# Substitutions in a minibinder against a Bradyrhizobium protein

The target is an invasion associated locus B family protein from Bradyrhizobium.

Target sequence: MLLTATVDAQDRKALDEKLQLRPPPVHLPESIHYSTWRKVCFKGSDGATLCRTTSTGTDVAGVVVVRVDLIERADAPLARLQLFVPQGLSVQAGVKVSVDQGAPTIVPYTFCLTNICIAAASITPSAVKEMEPGQTLRIEQTDFDSSPVTINIPLGQFAAAHNGPPAASYDFNLDTE

Starting binder sequence: KKIVPVPYSDEGMEAFIDAMDFAYHFNLPVRLGLNDSDGDYDYFLEVEFDDEDLAEDLAAFLRKR

A model of the two together, with the target as the first chain:
Amino acid sequence: MLLTATVDAQDRKALDEKLQLRPPPVHLPESIHYSTWRKVCFKGSDGATLCRTTSTGTDVAGVVVVRVDLIERADAPLARLQLFVPQGLSVQAGVKVSVDQGAPTIVPYTFCLTNICIAAASITPSAVKEMEPGQTLRIEQTDFDSSPVTINIPLGQFAAAHNGPPAASYDFNLDTE
Amino acid sequence: KKIVPVPYSDEGMEAFIDAMDFAYHFNLPVRLGLNDSDGDYDYFLEVEFDDEDLAEDLAAFLRKR
Repeated sequence: MLLTATVDAQDRKALDEKLQLRPPPVHLPESIHYSTWRKVCFKGSDGATLCRTTSTGTDVAGVVVVRVDLIERADAPLARLQLFVPQGLSVQAGVKVSVDQGAPTIVPYTFCLTNICIAAASITPSAVKEMEPGQTLRIEQTDFDSSPVTINIPLGQFAAAHNGPPAASYDFNLDTE
Repeated sequence: KKIVPVPYSDEGMEAFIDAMDFAYHFNLPVRLGLNDSDGDYDYFLEVEFDDEDLAEDLAAFLRKR
């Protein structure tokens, strides 16, 4: 006879605490300084171009708390949205990303490093276009109590950086030129 | 098959990101490696190449950063 044992919600919470399966809540720094949006482009040995449009949030010590990379290849139909977000949150929930009050997109985690995790997804050119009139890119993670942890990145300079010339250009292969 | 390791650090974060972007550009497999020699955890990106010339391109690019 196969028996399935179920633990009700109160018993699960007490068991998790007893086994120390509930990490403490994540504390974001009291203030985050956000860089302007900046585009840099890279030319590969294949002759194709990749551009990365970035904003970075740092704490008062200059440590990166959050970073958003929009990565676009001239010959690709989709862009890559790449996020660097605080460690210590539920990776199973993914990262919710929205522009202002728009519908969120779930971005799955790729790696977690010591202090920061990386999440990435492909997004359409139309999703990129929706960022251009936006005021705020909302980055929402979920802690282990199912409570949101939210970071708001200003978008006011995104359109100018994204549509303008790159601030810098590099070659991926410098030794063969 | 060749593996190019790219270390992560606060000071080397841009090189780590550039390596991820390089791998994305060329559709190269990546994975996260961990080095625990000294009692410190050192993360690094492992970029896998079939093309040794392309592996040298990444290495040269990172040296010029």

All structures and binding outcomes described here are computed, and none has been measured.

## 1. A60T

A60T, in the binder's second helix, is predicted to be advantageous. Alanine makes no lasting contact with the target, whereas threonine reaches target L174, probably because its branched side chain offers more surface. Binder F26 also trades its contacts with target G44 and D46 for target F172. This mutant becomes the baseline, the design on which further substitutions are made and against which they are judged.

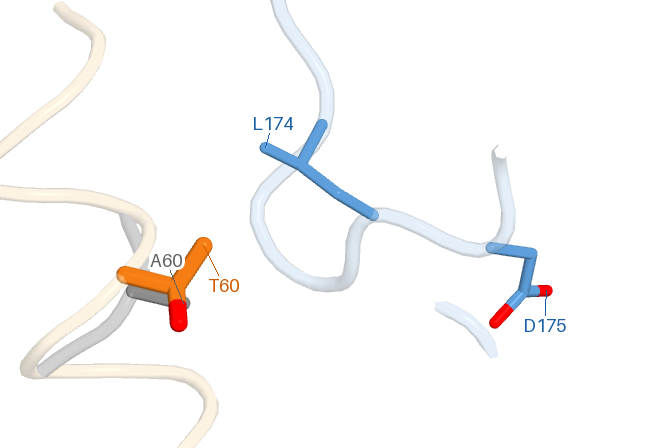
A60T beside target L174 and D175, with the old side chain in gray, the new one in orange and target residues in blue. Here and below, any dashes link polar atoms that lie close in one sampled model; a bond that most other predictions lack is treated as absent in the text.

## 2. Y8R, D18E and L54F

Together, Y8R in a loop, D18E in the first helix and L54F in the second are predicted to be severely damaging. In the baseline, binder Y8 rests against target L113, D18 forms a salt bridge with target R52, and L54 grazes target N173. The mutant cannot be placed reliably on the target, so its contacts are unknown. Putting a charge beside a leucine could be costly, but no single substitution can be blamed.

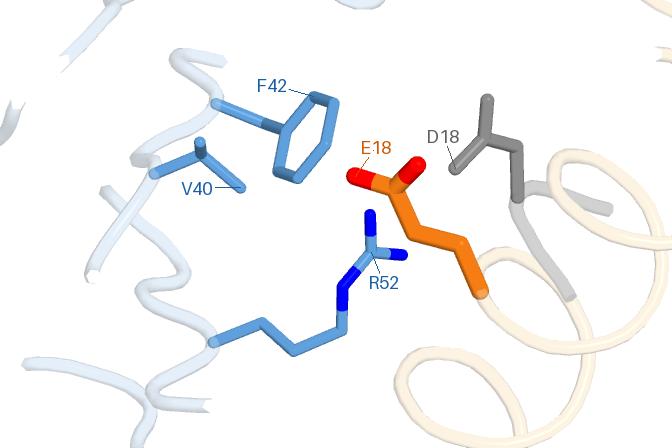
D18E near target V40, F42 and R52, with the mutant laid onto the earlier design's pose.

## 3. F16I

In the first helix, F16I is predicted to be highly damaging. The binder's phenylalanine lies against target F111 and L113, and with isoleucine no convincing complex emerges. Both side chains are hydrophobic, so this patch seems to require something more specific, such as the reach and flat face of a ring.

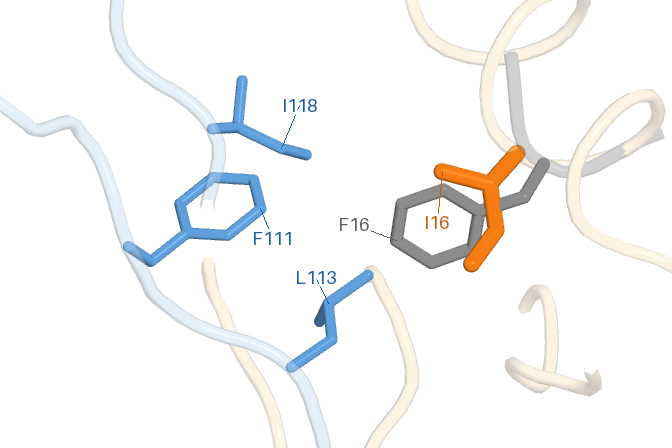
F16I with target F111, L113 and I118.

## 4. Y24H

The prediction for Y24H, farther along the first helix, is strongly damaging. Binder Y24 sits among target L50, I71, R73 and R80, while the mutant's binding position is uncertain. A tyrosine ring can pack against both aliphatic groups and arginine side chains, and the smaller, more polar histidine probably fills this space less well.

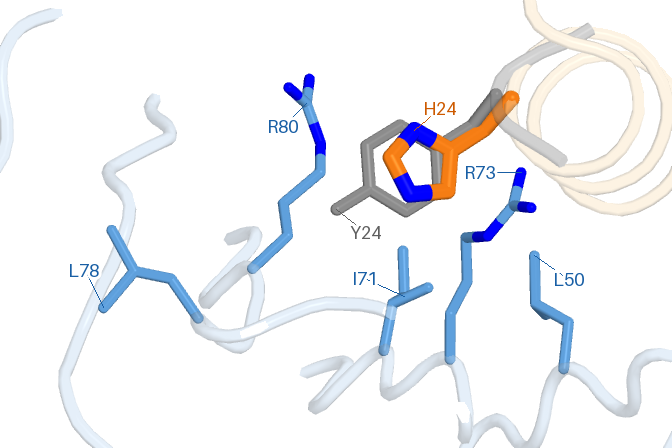
Y24H among target L50, I71, R73, L78 and R80.

## 5. I17T

I17T, also in the first helix, is predicted to be severely damaging. Binder I17 packs against target F84, R52 and R67, but no dependable arrangement is found for the mutant. Threonine keeps the branching while losing nonpolar surface and adding a hydroxyl. The likely lesson is that a position flanked by arginines can still need a hydrophobic residue, since arginine has a long hydrocarbon stem.

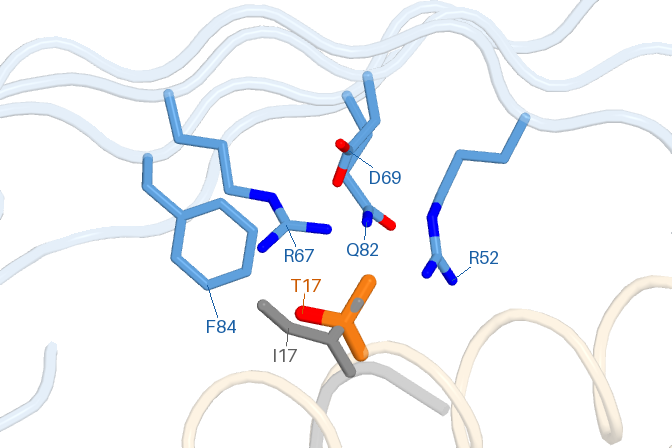
I17T with target R52, R67, D69, Q82 and F84.

## 6. E14P, I17V and F61Y

Combining E14P and I17V in the first helix with F61Y in the second is predicted to be highly damaging. Beforehand, binder E14 forms salt bridges with target R52 and R67, I17 touches those arginines and target F84, and F61 meets target F42 and F172. The new contacts cannot be modelled with confidence. Proline removes a charge and can disturb a helix, valine shortens a packing group, and tyrosine adds polarity, so any of them could contribute.

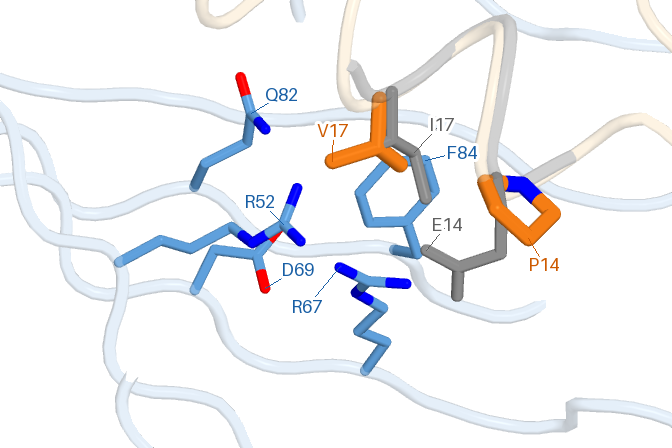
I17V and E14P near target R52, R67, D69, Q82 and F84.

## 7. L54V

L54V shortens a side chain in the second helix and is predicted to be damaging. Leucine only brushes target N173, and valine has no persistent target contact. However, binder D57 loses its hydrogen bond and packing with target N173, which suggests an indirect cost. New contacts from binder F22 and F26 to target L174 apparently do not compensate, and the baseline still carries only A60T.

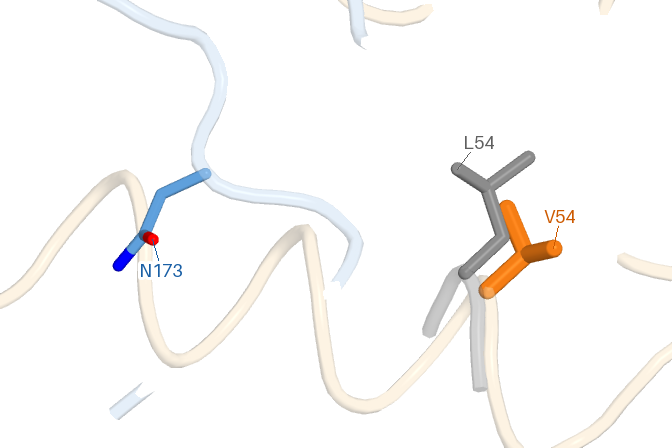
L54V beside target N173.

## 8. L34R

In the binder's second strand, L34R is predicted to be advantageous. Neither leucine nor arginine keeps in contact with the target. Elsewhere, a backbone hydrogen bond to target R73 simply passes from binder H25 to binder Y24, so the contacts do not explain the gain. R34 joins T60 in the baseline.

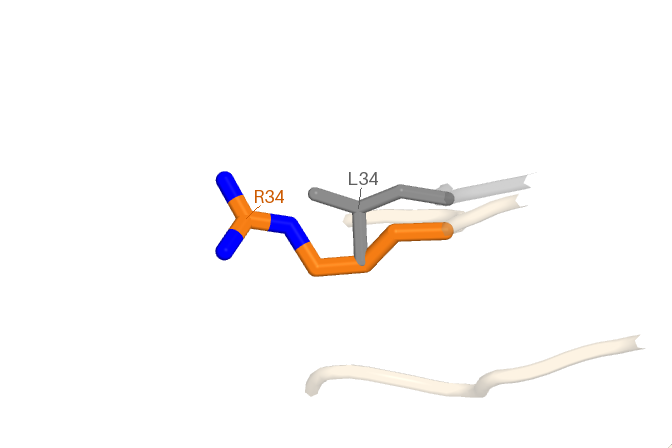
L34R, with no target residue close enough to be drawn.

## 9. F26Y

F26Y, at the end of the first helix, is predicted to be advantageous. The ring keeps its contact with target F172, and tyrosine adds hydrogen bonds to target S45, including its backbone, and to target N173. Binder H25 also picks up target G44. The added hydroxyl appears to suit a spot where an aromatic surface borders polar groups, gaining partners without giving up packing. Y26 is carried forward.

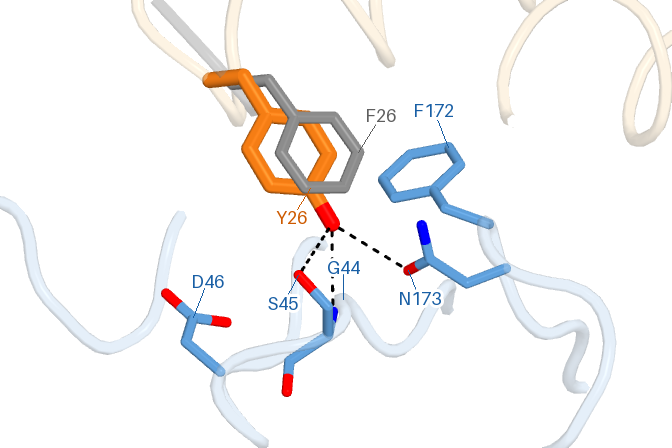
F26Y with target G44, S45, D46, F172 and N173.

## 10. D18E

On its own, D18E is predicted to be damaging. Aspartate at this first-helix position pairs with target R52, whereas glutamate lies against target F42 instead. The charge is unchanged, but the extra methylene seems to move it out of position. An unfavorable approach between binder R65 and target R52 also disappears, evidently without making up the difference, and the baseline is unchanged.

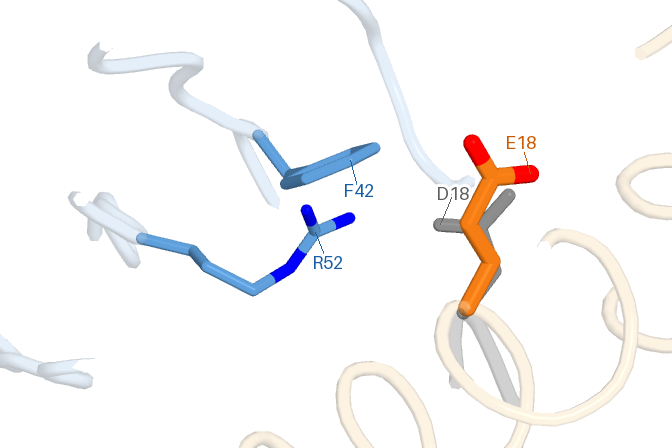
D18E beside target F42 and R52.

## 11. Y26N

Y26N is predicted to be strongly damaging. Tyrosine links the end of the binder's first helix to target S45, F172 and N173, while asparagine holds on to none of them. Binder M20 also loses target F84, and binder R65 loses target Y170. Asparagine can form hydrogen bonds, but it is probably too short to reach these partners and has no ring for packing.

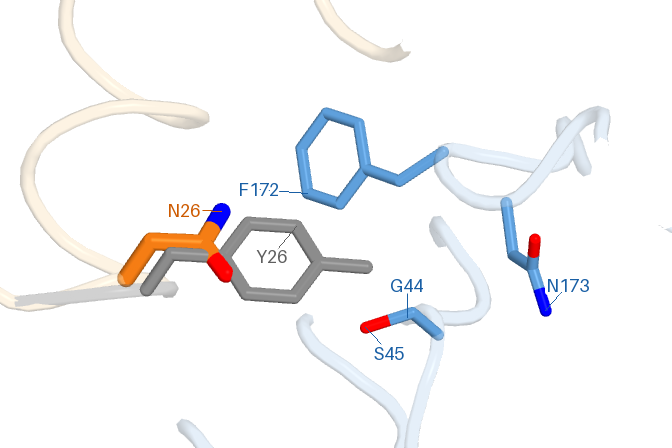
Y26N with target G44, S45, F172 and N173.

## 12. L32F

The second-strand substitution L32F is predicted to be tolerated, leaving the design about level with the baseline. Leucine contacts target F111 and L113; phenylalanine keeps F111 but exchanges L113 for target T110 and I118. Binder Y43 gains target F111 as well. The larger side chain seems to redistribute packing with no clear net benefit, so this mutant is not adopted.

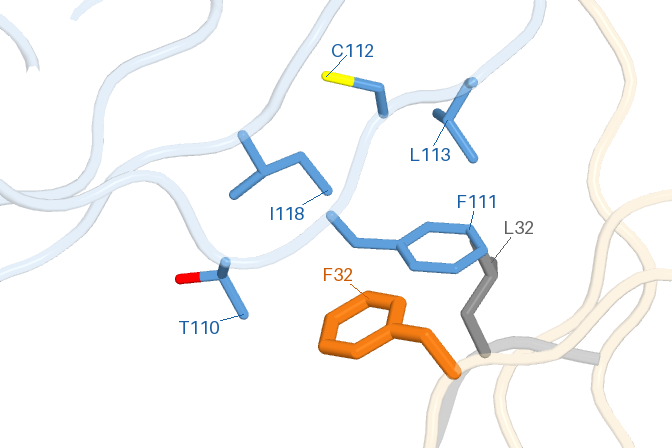
L32F against target T110, F111, C112, L113 and I118.

## 13. M20I, F22W and Y43N

A mutant carrying M20I and F22W in the first helix and Y43N in the third strand is predicted to be severely damaging. In the baseline, binder M20 contacts target F84 and I118, F22 contacts target F172, and Y43 contacts target L113 and T114. No reliable model of the new complex is obtained. Reshaping these packing groups at once plausibly spoils the fit, although their separate effects are unknown.

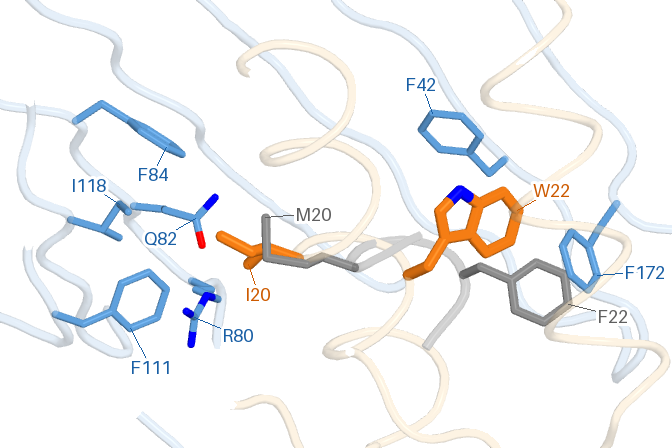
M20I and F22W with target F42, R80, Q82, F84, F111, I118 and F172.

## 14. F22Y

F22Y adds a hydroxyl in the first helix and is predicted to be damaging. Either ring packs against target F172, and tyrosine even gains a hydrogen bond to target N173, so the contacts alone do not account for the loss. Perhaps removing water from the hydroxyl costs more than the bond returns. The exchange that helps at binder position 26 does not transfer here, and F22 stays.

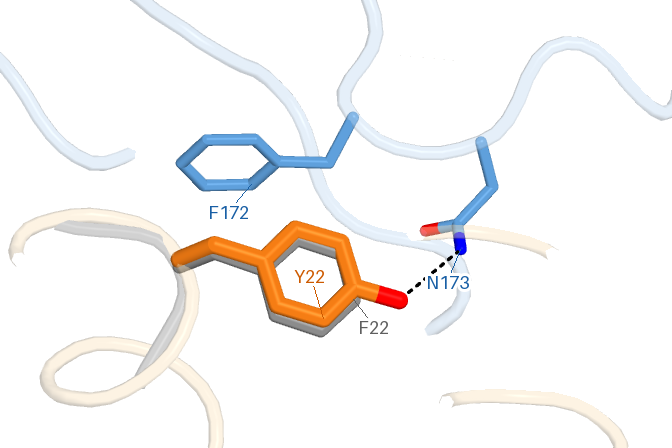
F22Y beside target F172 and N173.

## 15. D10Q, D18E and L32F

D10Q in a loop, combined with D18E in the first helix and L32F in the second strand, is predicted to be advantageous. Binder Q10 lightly touches target V63 and V64, where aspartate has no stable contact. Binder E18 again trades the target R52 salt bridge for target F42, and F32 again meets target T110, F111 and I118. Elsewhere, binder F16 gains target L113 and Y43 gains target F111, while Y24 loses target L50 and R65 moves away from the like charge of target R52.

Against this same baseline, D18E alone is predicted to be damaging and L32F alone neutral. The gain could therefore come from D10Q or from the combination, since D10Q is not tested separately. All three enter the baseline.

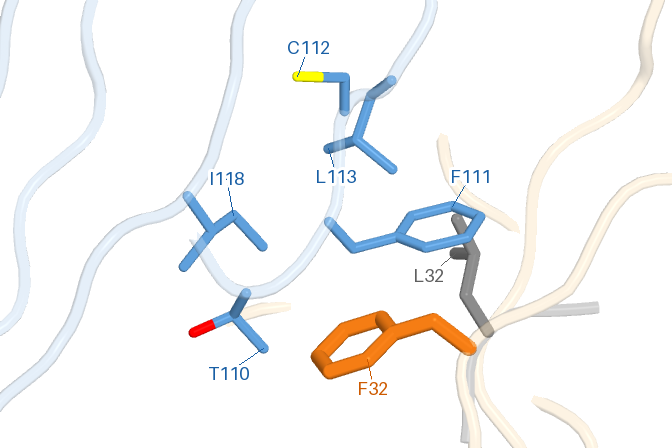
L32F with target T110, F111, C112, L113 and I118.

## 16. E14S, H25N and L54F

E14S and H25N in the first helix, together with L54F in the second, are predicted to be highly damaging. Binder E14 normally pairs with target R52 and R67. Binder H25 packs against target G44, A48 and F172 and hydrogen bonds to target D46, while L54 skims target N173. The mutant's placement is unresolved. Losing the acid or the ring could matter, as could L54F, which also appears in mutant 2, but none is isolated.

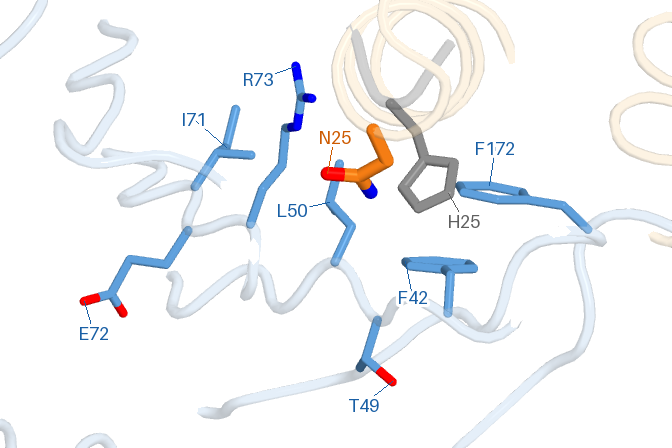
H25N near target F42, T49, L50, I71, E72, R73 and F172, with the mutant laid onto the earlier design's pose.

## 17. N27D

N27D, in the loop after the first helix, is predicted to be tolerated, with essentially no change. A hydrogen bond to target R73 becomes a salt bridge, and binder Y24 regains target L50. A charge pair need not outperform a neutral hydrogen bond, possibly because water competes strongly for charged groups. The baseline keeps N27.

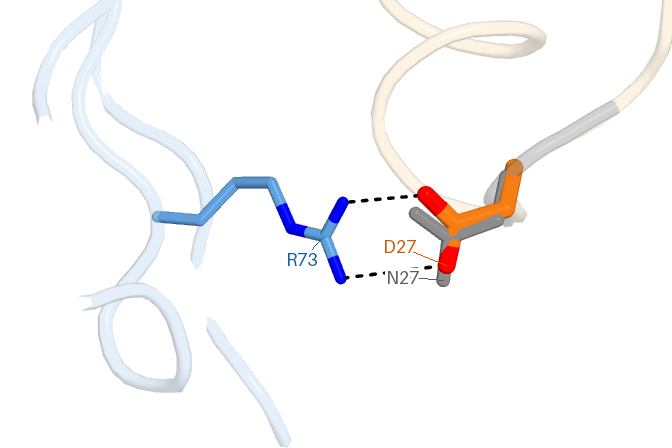
N27D beside target R73.

## 18. Y26R

At the end of the first helix, Y26R is predicted to be severely damaging. Tyrosine packs against target F172 and bonds to target S45 and N173, whereas the arginine mutant yields no trustworthy complex. Taken with the phenylalanine and asparagine results, this suggests that length and hydrogen bonding cannot replace the aromatic ring.

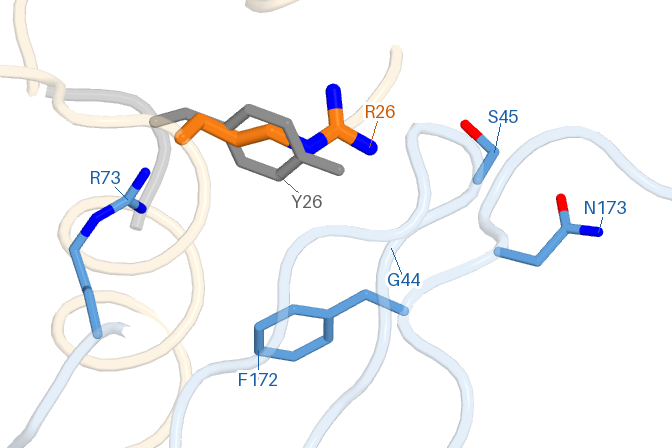
Y26R with target G44, S45, R73, F172 and N173.

## The final design

The best design is mutant 15, which carries D10Q, D18E, F26Y, L32F, L34R and A60T. It is predicted to be far better than the starting binder, and its interface is modelled with confidence.

Final binder sequence: KKIVPVPYSQEGMEAFIEAMDFAYHYNLPVRFGRNDSDGDYDYFLEVEFDDEDLAEDLATFLRKR

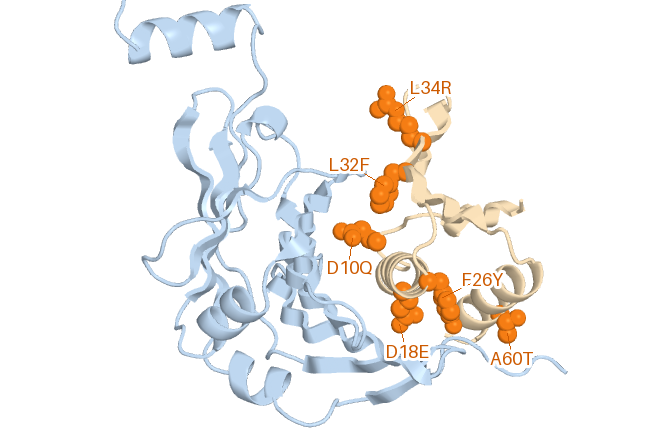
The whole final complex, with the target in pale blue, the binder in pale orange and side chains that differ from the start as orange spheres.

## What this target wants from a binder

The predictions favor a first helix that presents well-fitted hydrophobic and aromatic side chains: binder F16 against target L113, I17 against target F84 and the nearby arginines, F22 against target F172, and Y24 among target I71, R73 and R80. At binder position 26 they favor tyrosine, which combines ring packing with hydrogen bonds to target S45 and N173. The modelled interface also retains binder acids E14 and D21 facing target R52, along with binder M20 and H25, although none of these is tested alone.

Around that helix, binder position 32 accepts leucine or phenylalanine and, with Y43, covers the target's F111 region. On the second helix, binder D57 bonds to target N173, F61 meets target F42 and F172, and threonine is preferred to alanine at position 60, beside target L174. Binder R34 is favored for reasons the contacts leave open.

The predictions argue against smaller or more polar replacements at binder positions 16, 17 and 24, a hydroxyl at 22, loss of the ring at 26, and valine at 54. They favor keeping the central packing intact and checking each added polar contact in its own setting, because a new hydrogen bond or salt bridge does not by itself improve predicted binding.